Side-chain swaps in a minibinder against CsoR

The target is the copper-sensing transcriptional repressor CsoR, from Eubacteriales.

Target sequence: MNSDKQKALQTLKTCRGQVEAIIKMLEDERYCIDISNQIIAAQGLLKKANKLILTQHMHHCLKEAASNEVERDVKIEEVVGIVNKLIDK

Starting binder sequence: ESELERFFQFVLDNGDISPDEAIEEAEKALRKTDPGSIEAEILRIILDALEARRRERERERRRRSQ

Folding the sequences together gives this model.
């Protein structure tokens, strides 16, 4: 597992712990705005993990496209597809 | 870090950007990228797709208002 995937994994494990803490806040009937703020923080962790995964995949596709004539066009289309999905909400 | 990667990070950071904003950033990246590189080829393909998407959305608006 490469460094970016390792970082994404750790970010997801942190997010799992934060979701568990949020569940406990609900069980303890904590103030709803405090709970909401923790949910927003967990969303940020998921976004960070997704950025790491997609960035690593984009780098892999570019490396393969530059060095593997057989897969060049497929890998270019994968990068273009990722961009289009992110913009085409 | 290439200009293509900077464009990619911009898109990831700003998930609600409009096609117009994405086109502007892709054009900036392309101007700073070696025209003969694979990165420039990818940016041109991305620009073509974004411009086609913008034109399609404009056609949809015209049909709805008619």
């Amino acid at each position: 597992m490469n460094s970016d995937k390792q970082k994404a994994l750790q970010t997801l494990k942190t997010c799992r712990g934060q979701v568990e803490a949020i569940i406990k806040m609900l069980e303890d009937e904590r103030y709803c705005i405090d709970i909401s703020n923790q949910i927003i923080a967990a969303q940020g962790l998921l976004k960070k993990a997704n950025k790491l995964i997609l960035t690593q995949h984009m780098h892999h596709c570019l490396k393969e496209a530059a060095s593997n004539e057989v897969e060049r066009d497929v890998k270019i289309e994968e990068v273009v597809g990722i961009v289009n999905k992110l913009i085409d909400k | 870090e290439s200009e293509l990667e900077r464009f990619f990070q911009f898109v990831l950071d700003n998930g609600d950007i409009s096609p117009d904003e994405a086109i502007e950033e892709a054009e900036k990246a392309l101007r700073k990228t070696d025209p003969g590189s694979i990165e420039a080829e990818i940016l041109r393909i991305i620009l073509d797709a974004l411009e086609a998407r913008r034109r399609e959305r404009e056609r949809e608006r015209r049909r709805r208002s008619q």

All structures and outcomes here were computed, not measured, with each effect judged at the predicted binding interface.

The first design combined F8H, L12I, G15E and R57E in the binder, and was predicted to be strongly deleterious against the starting baseline. In the binder's first helix, F8 had packed against the target's L54, M58, I82 and V83, and L12 against its K51, L54 and L86. Binder G15 and R57 had made little or no contact. The variant had no reliable bound model. A polar histidine in that greasy patch is a plausible cause, but the four swaps could not be separated.

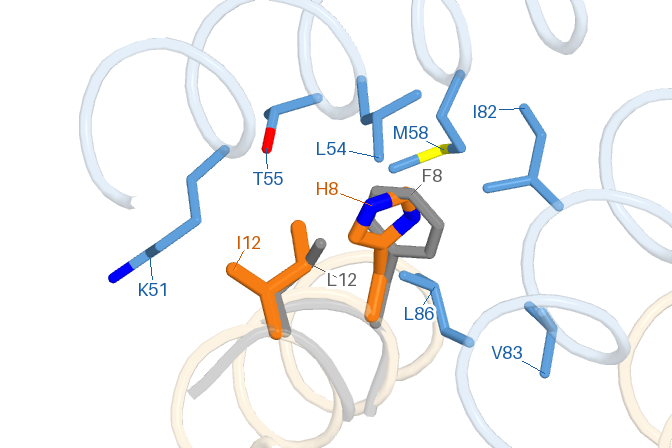
F8H and L12I laid onto the earlier design's pose near the target's K51, L54, M58 and V83, with old side chains gray, new ones orange and target residues blue. Only one of the repeated predictions is pictured each time, with dashes for its possible hydrogen bonds; the discussion ignores those that don't recur across predictions.

L12A alone was also predicted to be strongly deleterious. With this leucine cut back to a methyl group, the binder could no longer be placed with confidence. Alanine probably could not reach the target's L54 and L86 or the hydrocarbon stem of its K51.

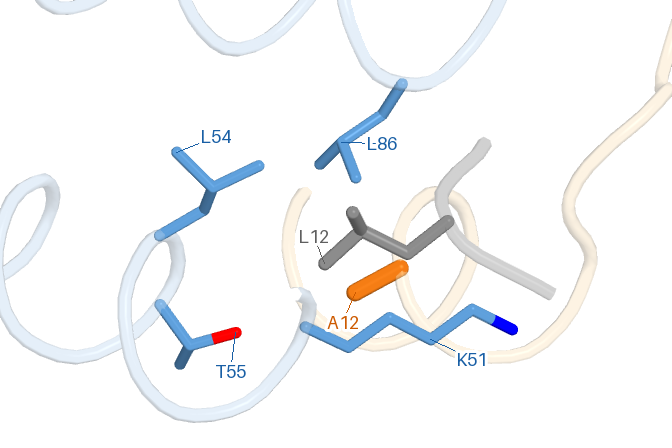
L12A beside the target's K51, L54, T55 and L86.

For I42L, in the binder's third helix, the prediction was deleterious. The isoleucine had rested on the target's I76, and the leucine version gave no trustworthy complex. The two side chains are equal in size but branch at different carbons, so shape seemed to matter here.

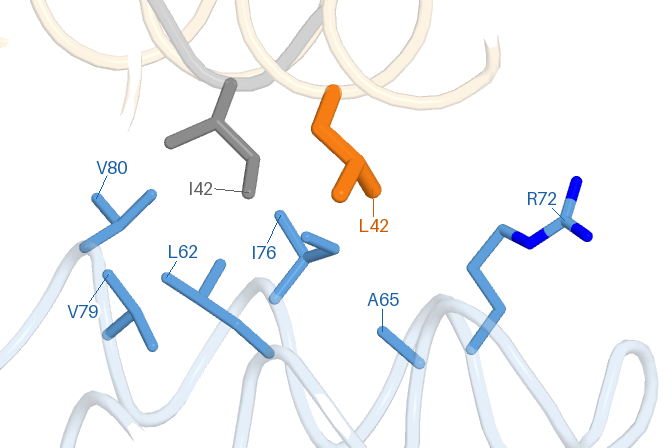
I42L with the target's L62, I76, V79 and V80.

Next came E5R, L12E, E41D and I46R together, predicted to be heavily deleterious. Binder E5 had touched the target's M58 and hydrogen-bonded to its H59, binder E41 had formed a salt bridge with target R72, and binder I46 had sat on target V80 and V83. No dependable pose remained. Charges at binder positions 12 and 46 would be costly to bury against nonpolar surface, though no single swap could be blamed.

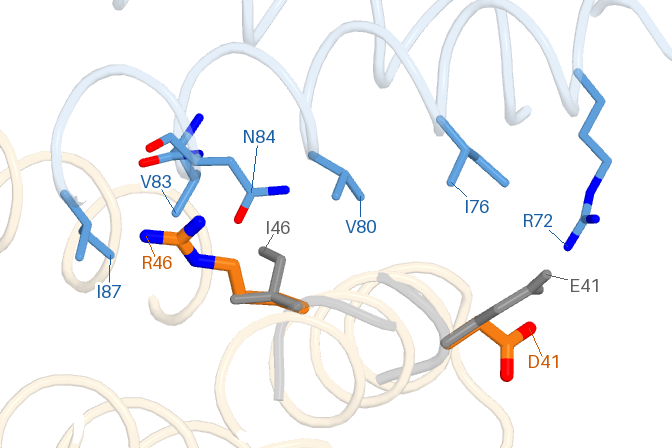
I46R and E41D laid onto the earlier design's pose, near the target's R72, I76, V80 and V83.

L50W, in the third helix, was predicted to be neutral. The tryptophan kept the leucine's contact with the target's I87, reached its D88 and hydrogen-bonded to its N84. Elsewhere, binder I42 picked up target V79, while binder L12 lost target L54. Gains and losses may have cancelled, and the starting design remained the baseline.

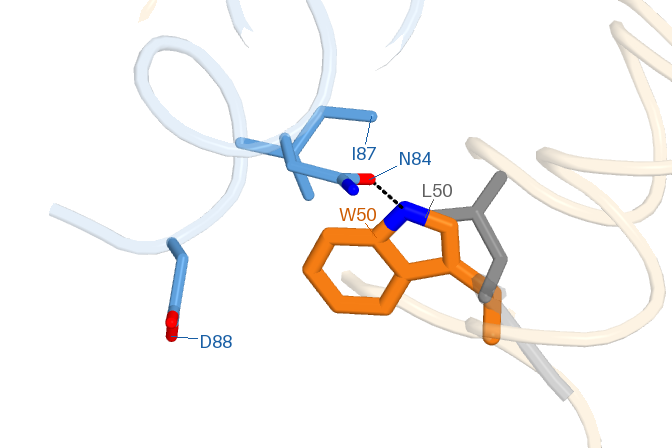
L50W next to the target's N84, I87 and D88.

I38L was predicted to be beneficial and became the new baseline. At this third-helix position, isoleucine had touched the target's A65 and I76, whereas leucine lay against its A65 and A66. Leucine branches farther from the backbone, which may have suited the shallow surface of the two alanines. It also generally sits more comfortably in a helix.

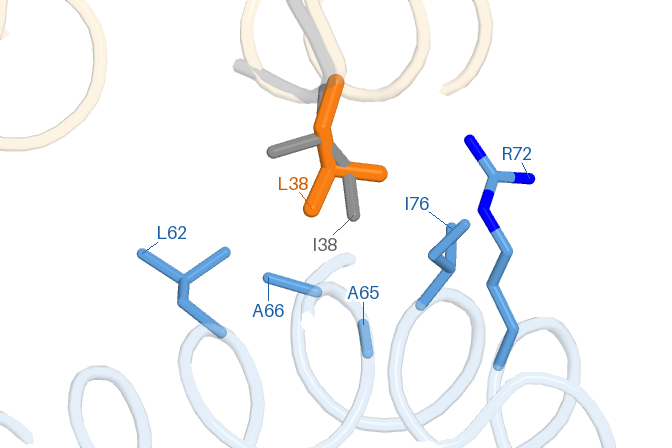
I38L with the target's A65, A66 and I76.

The combination of F8A, Q9Y, L12F and P19D came out as strongly deleterious in the prediction, with no credible bound arrangement. It removed the ring of binder F8, enlarged binder L12 and replaced binder Q9, which had hydrogen-bonded to the target's T55. Binder P19 had only grazed target I87. Disrupted packing along the first helix was a likely cause, although no swap was isolated.

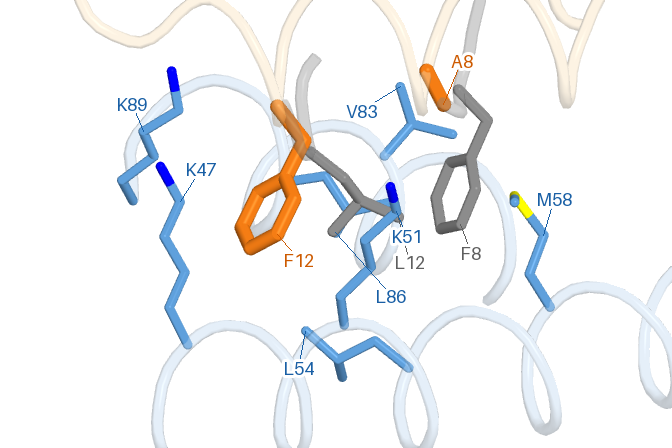
L12F and F8A among the target's K51, L54, M58, V83 and L86.

Tried by itself, E5R was predicted to be severely deleterious. The first-helix glutamate had lain against the target's M58 and H59, and with arginine the pose became uncertain. A long, positive side chain may be a poor partner for H59, on a target helix that also carries several lysines. This swap could have been enough to spoil the earlier combination that contained it.

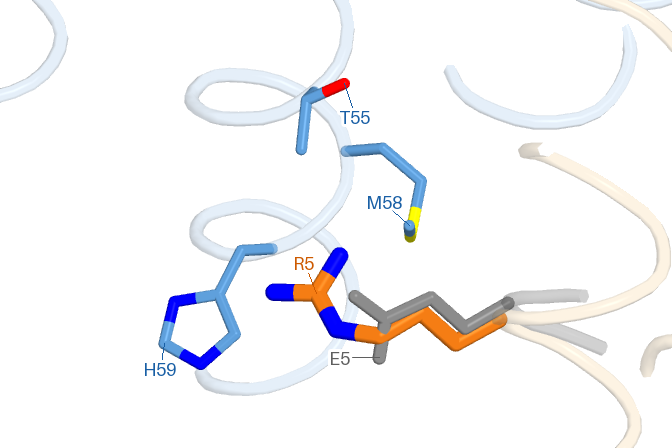
E5R near the target's T55, M58 and H59.

E41A was predicted to be deleterious. The third-helix glutamate had paired with the target's R72, while alanine made no lasting contact with the target. No other contact changes appeared, so the missing salt bridge was the simplest explanation.

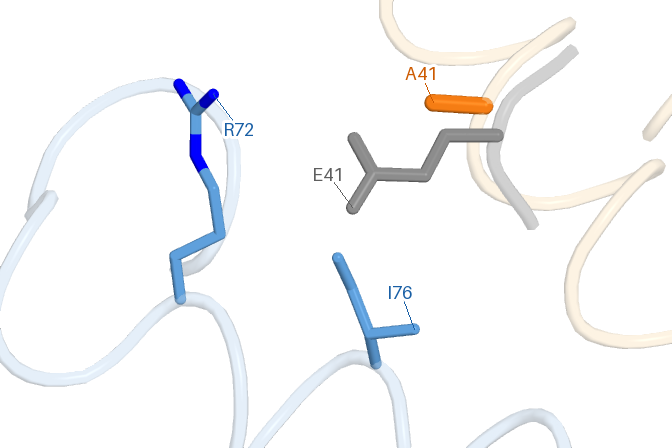
E41A opposite the target's R72 and I76.

With I46F, the predicted effect was strongly deleterious. Isoleucine had fitted against the target's V80 and V83, and the phenylalanine variant could not be positioned reliably. Both residues are hydrophobic, which suggests that the rigid ring was too bulky for the space between the helices.

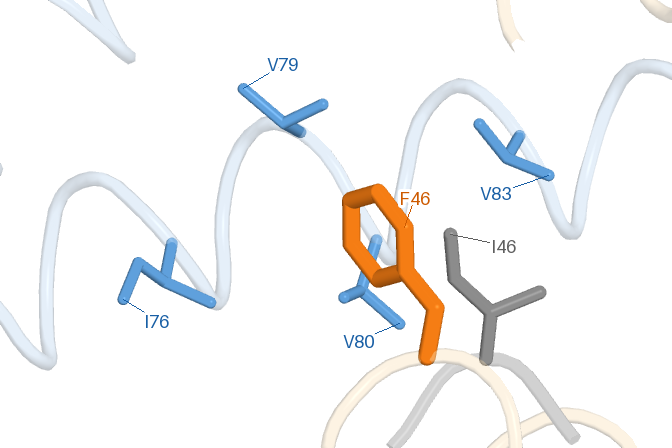
I46F with the target's I76, V79, V80 and V83.

L38Y was likewise predicted to be strongly deleterious. The leucine's contact with the target's A65 and A66 gave way to a complex that could not be modelled with confidence. Having accommodated isoleucine and favored leucine, this spot probably lacked room for an aromatic ring with a polar tip.

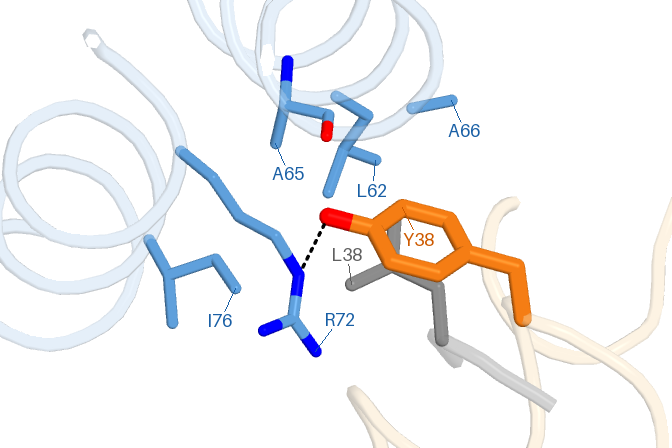
L38Y beside the target's L62, A65, A66 and I76.

The prediction for A22K, in the binder's second helix, was deleterious. Like alanine, lysine touched the target's I87, and it added a hydrogen bond to that residue's backbone. However, binder F7, L12 and I17 lost their contacts with target V83, L54 and I87, respectively, while binder F8 gained target L86. The longer side chain apparently disturbed more packing than its hydrogen bond was worth.

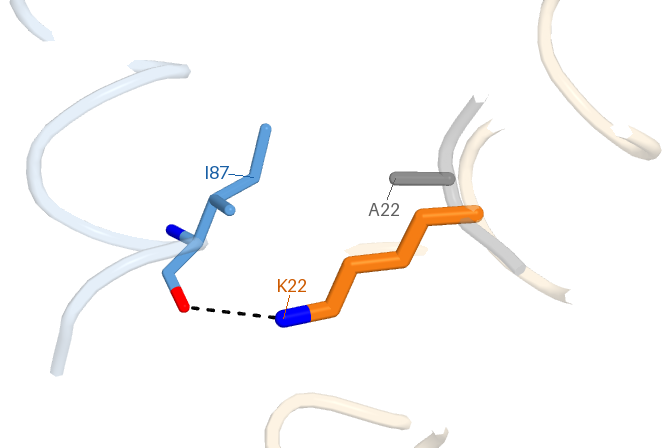
A22K next to the target's I87.

R53K was predicted to be beneficial, and the baseline now carried it along with I38L. Arginine, in the third helix, had leaned on the target's D88 and formed a salt bridge with it. Lysine kept the bridge, packed against target I87 and hydrogen-bonded to target N84. Its slimmer tip may have fitted better where the target's helix ends in a loop.

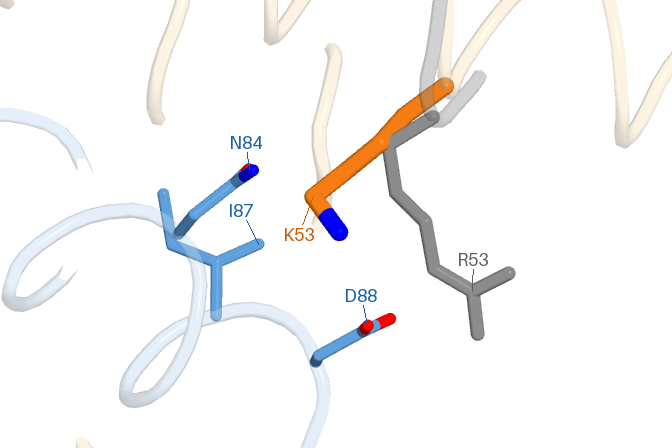
R53K with the target's N84, I87 and D88.

V11L made no appreciable difference and was predicted to be neutral. In the first helix, valine had touched the target's L86 and I87, and leucine shifted to its V83 and L86. Binder F8 lost target V83, binder A22 lost target I87, and binder K53 gave up its hydrogen bond to target N84. The extra carbon seemed mainly to redistribute the packing, and the swap was not kept.

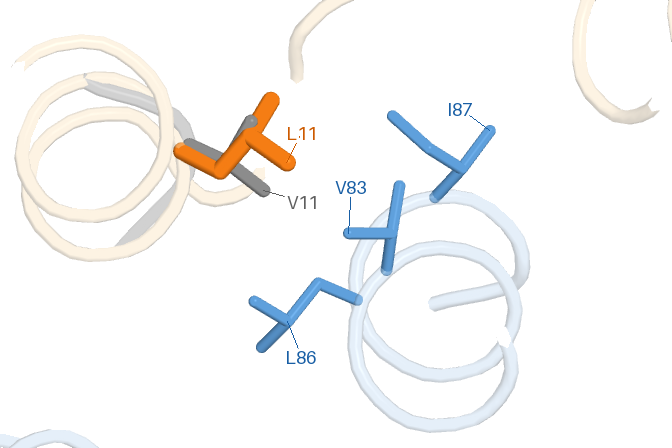
V11L among the target's V83, L86 and I87.

E41W was predicted to be strongly deleterious. Tryptophan packed on the target's R72 and I76 but could not replace the salt bridge. Binder F8 also moved from target L54 and I82 toward L62 and V79, and binder E5 lost target M58. A new salt bridge between binder R57 and target D88 did not make up for this. Taken with E41A, the result suggested that the negative charge mattered and that bulk did further harm by shifting the binder.

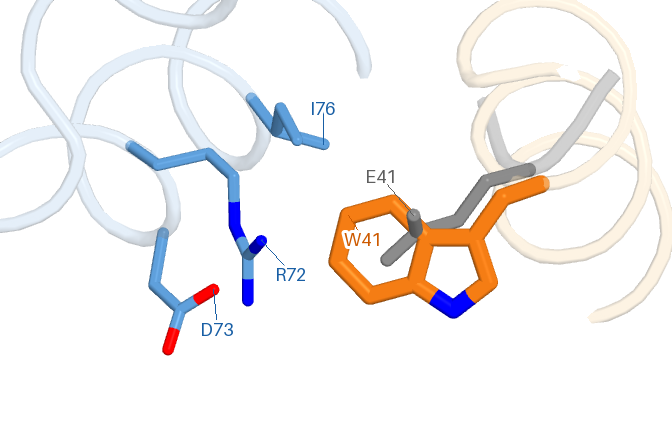
E41W facing the target's R72, D73 and I76.

F10W, in the first helix, was predicted to be beneficial and joined the baseline. Neither ring made steady contact with the target, so direct contacts did not explain the gain. Elsewhere, binder I17, in a loop, formed a backbone-to-backbone hydrogen bond with target D88, and binder P19 packed on the same residue. Binder K53 traded its N84 hydrogen bond and D88 salt bridge for a hydrogen bond to the backbone of target I87. The tryptophan may have acted indirectly, by altering the binder's own packing.

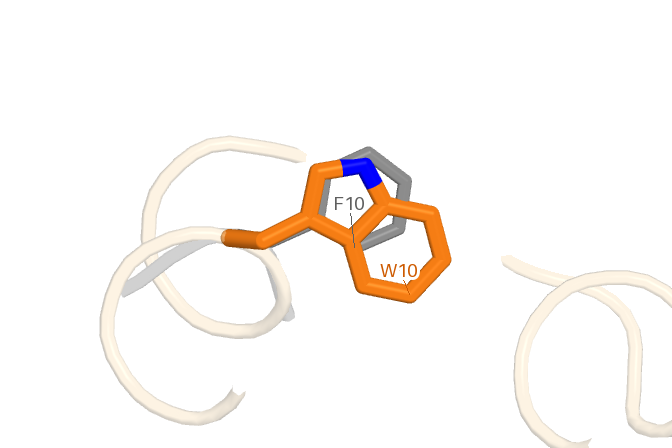
F10W, with no target residue close enough to be drawn.

Together, E5D, F8L, P19V and I45N were predicted to be beneficial, and all four entered the baseline. Binder D5 kept the negative charge but left the target's M58 and H59, only brushing its L62. Binder L8 packed on target M58 and V79, covering less than the phenylalanine had. Binder V19 barely reached target I87 and D88, where proline had packed, and binder N45 touched target I76 in place of V80. Meanwhile, binder L12 gained target T55 and binder E41 gained target I76, while binder K53 and R57 lost packing on target N84 and D88. Smaller side chains may have let the helices settle differently, but the gain belonged to the set as a whole.

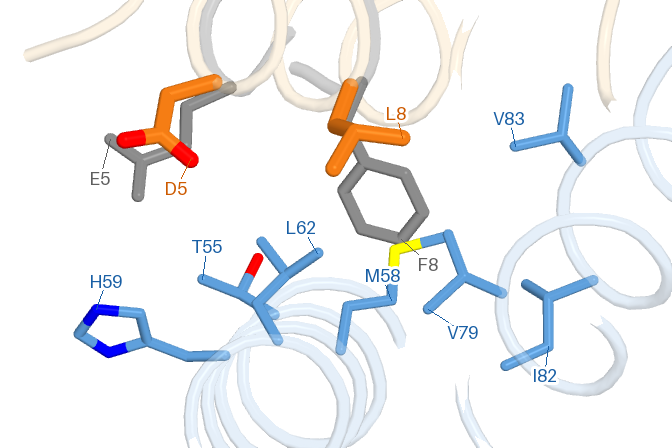
F8L and E5D near the target's M58, H59, L62, V79 and V83.

On this baseline, L50W was predicted to be strongly deleterious. As before, tryptophan kept the contact with the target's I87 and hydrogen-bonded to its N84. This time binder I17 lost its backbone bond to target D88, binder F7 lost target V83, and binder L12 traded target T55 for L86. A hydrogen bond from binder D5 to target H59 and a salt bridge from binder K53 to target D88 did not compensate. The once-neutral ring apparently conflicted with the arrangement produced by the intervening swaps, and leucine stayed.

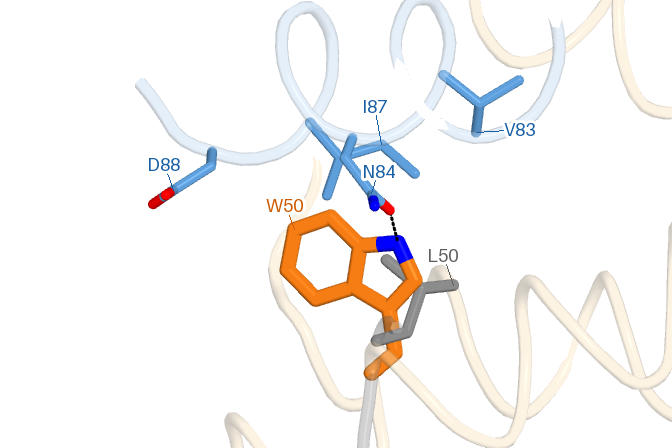
L50W with the target's V83, N84, I87 and D88.

The best design overall carried E5D, F8L, F10W, P19V, I38L, I45N and R53K. It was predicted to be far better than the start, with a confidently modelled interface.

Final binder sequence: ESELDRFLQWVLDNGDISVDEAIEEAEKALRKTDPGSLEAEILRNILDALEAKRRERERERRRRSQ

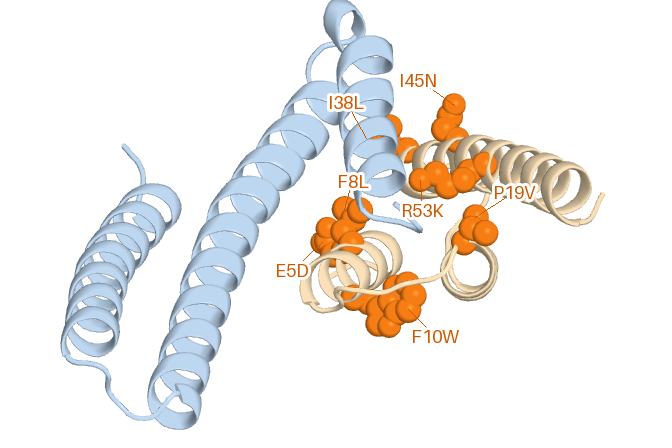
The whole final complex, with the target pale blue, the binder pale orange and the side chains that differ from the start as orange spheres.

For this target, the predictions favor closely fitting, mostly aliphatic side chains along the binder's first and third helices. In the first, that meant leucine at 12 against the target's L54, T55 and M58, leucine or phenylalanine at 8 against its M58, and valine or leucine at 11 against its L86. In the third, it meant leucine at 38 against the target's A65 and A66, isoleucine at 42 against its I76, and isoleucine at 46 against its V80 and V83. Around target I87, the favored binder residues were alanine at 22 and leucine at 50.

Among polar contacts, the predictions favor glutamate at binder position 41 for the target's R72, and lysine at 53 near the end of the target's helix, where it finally bonded to the backbone of N84 and I87. The best model also paired binder Q9 with target T55, binder D13 with target K51, and binder R57 and the I17 backbone with target D88, though none of these was tested alone. Tryptophan at binder position 10 helped without touching the target.

The predictions argue against aromatic rings at binder positions 38, 41 and 46, alanine at 12 or 41, leucine at 42, arginine at 5 and lysine at 22. Tryptophan at 50 was neutral at best. Like lysine at 22, it showed that a new hydrogen bond need not improve predicted binding when neighboring contacts are lost.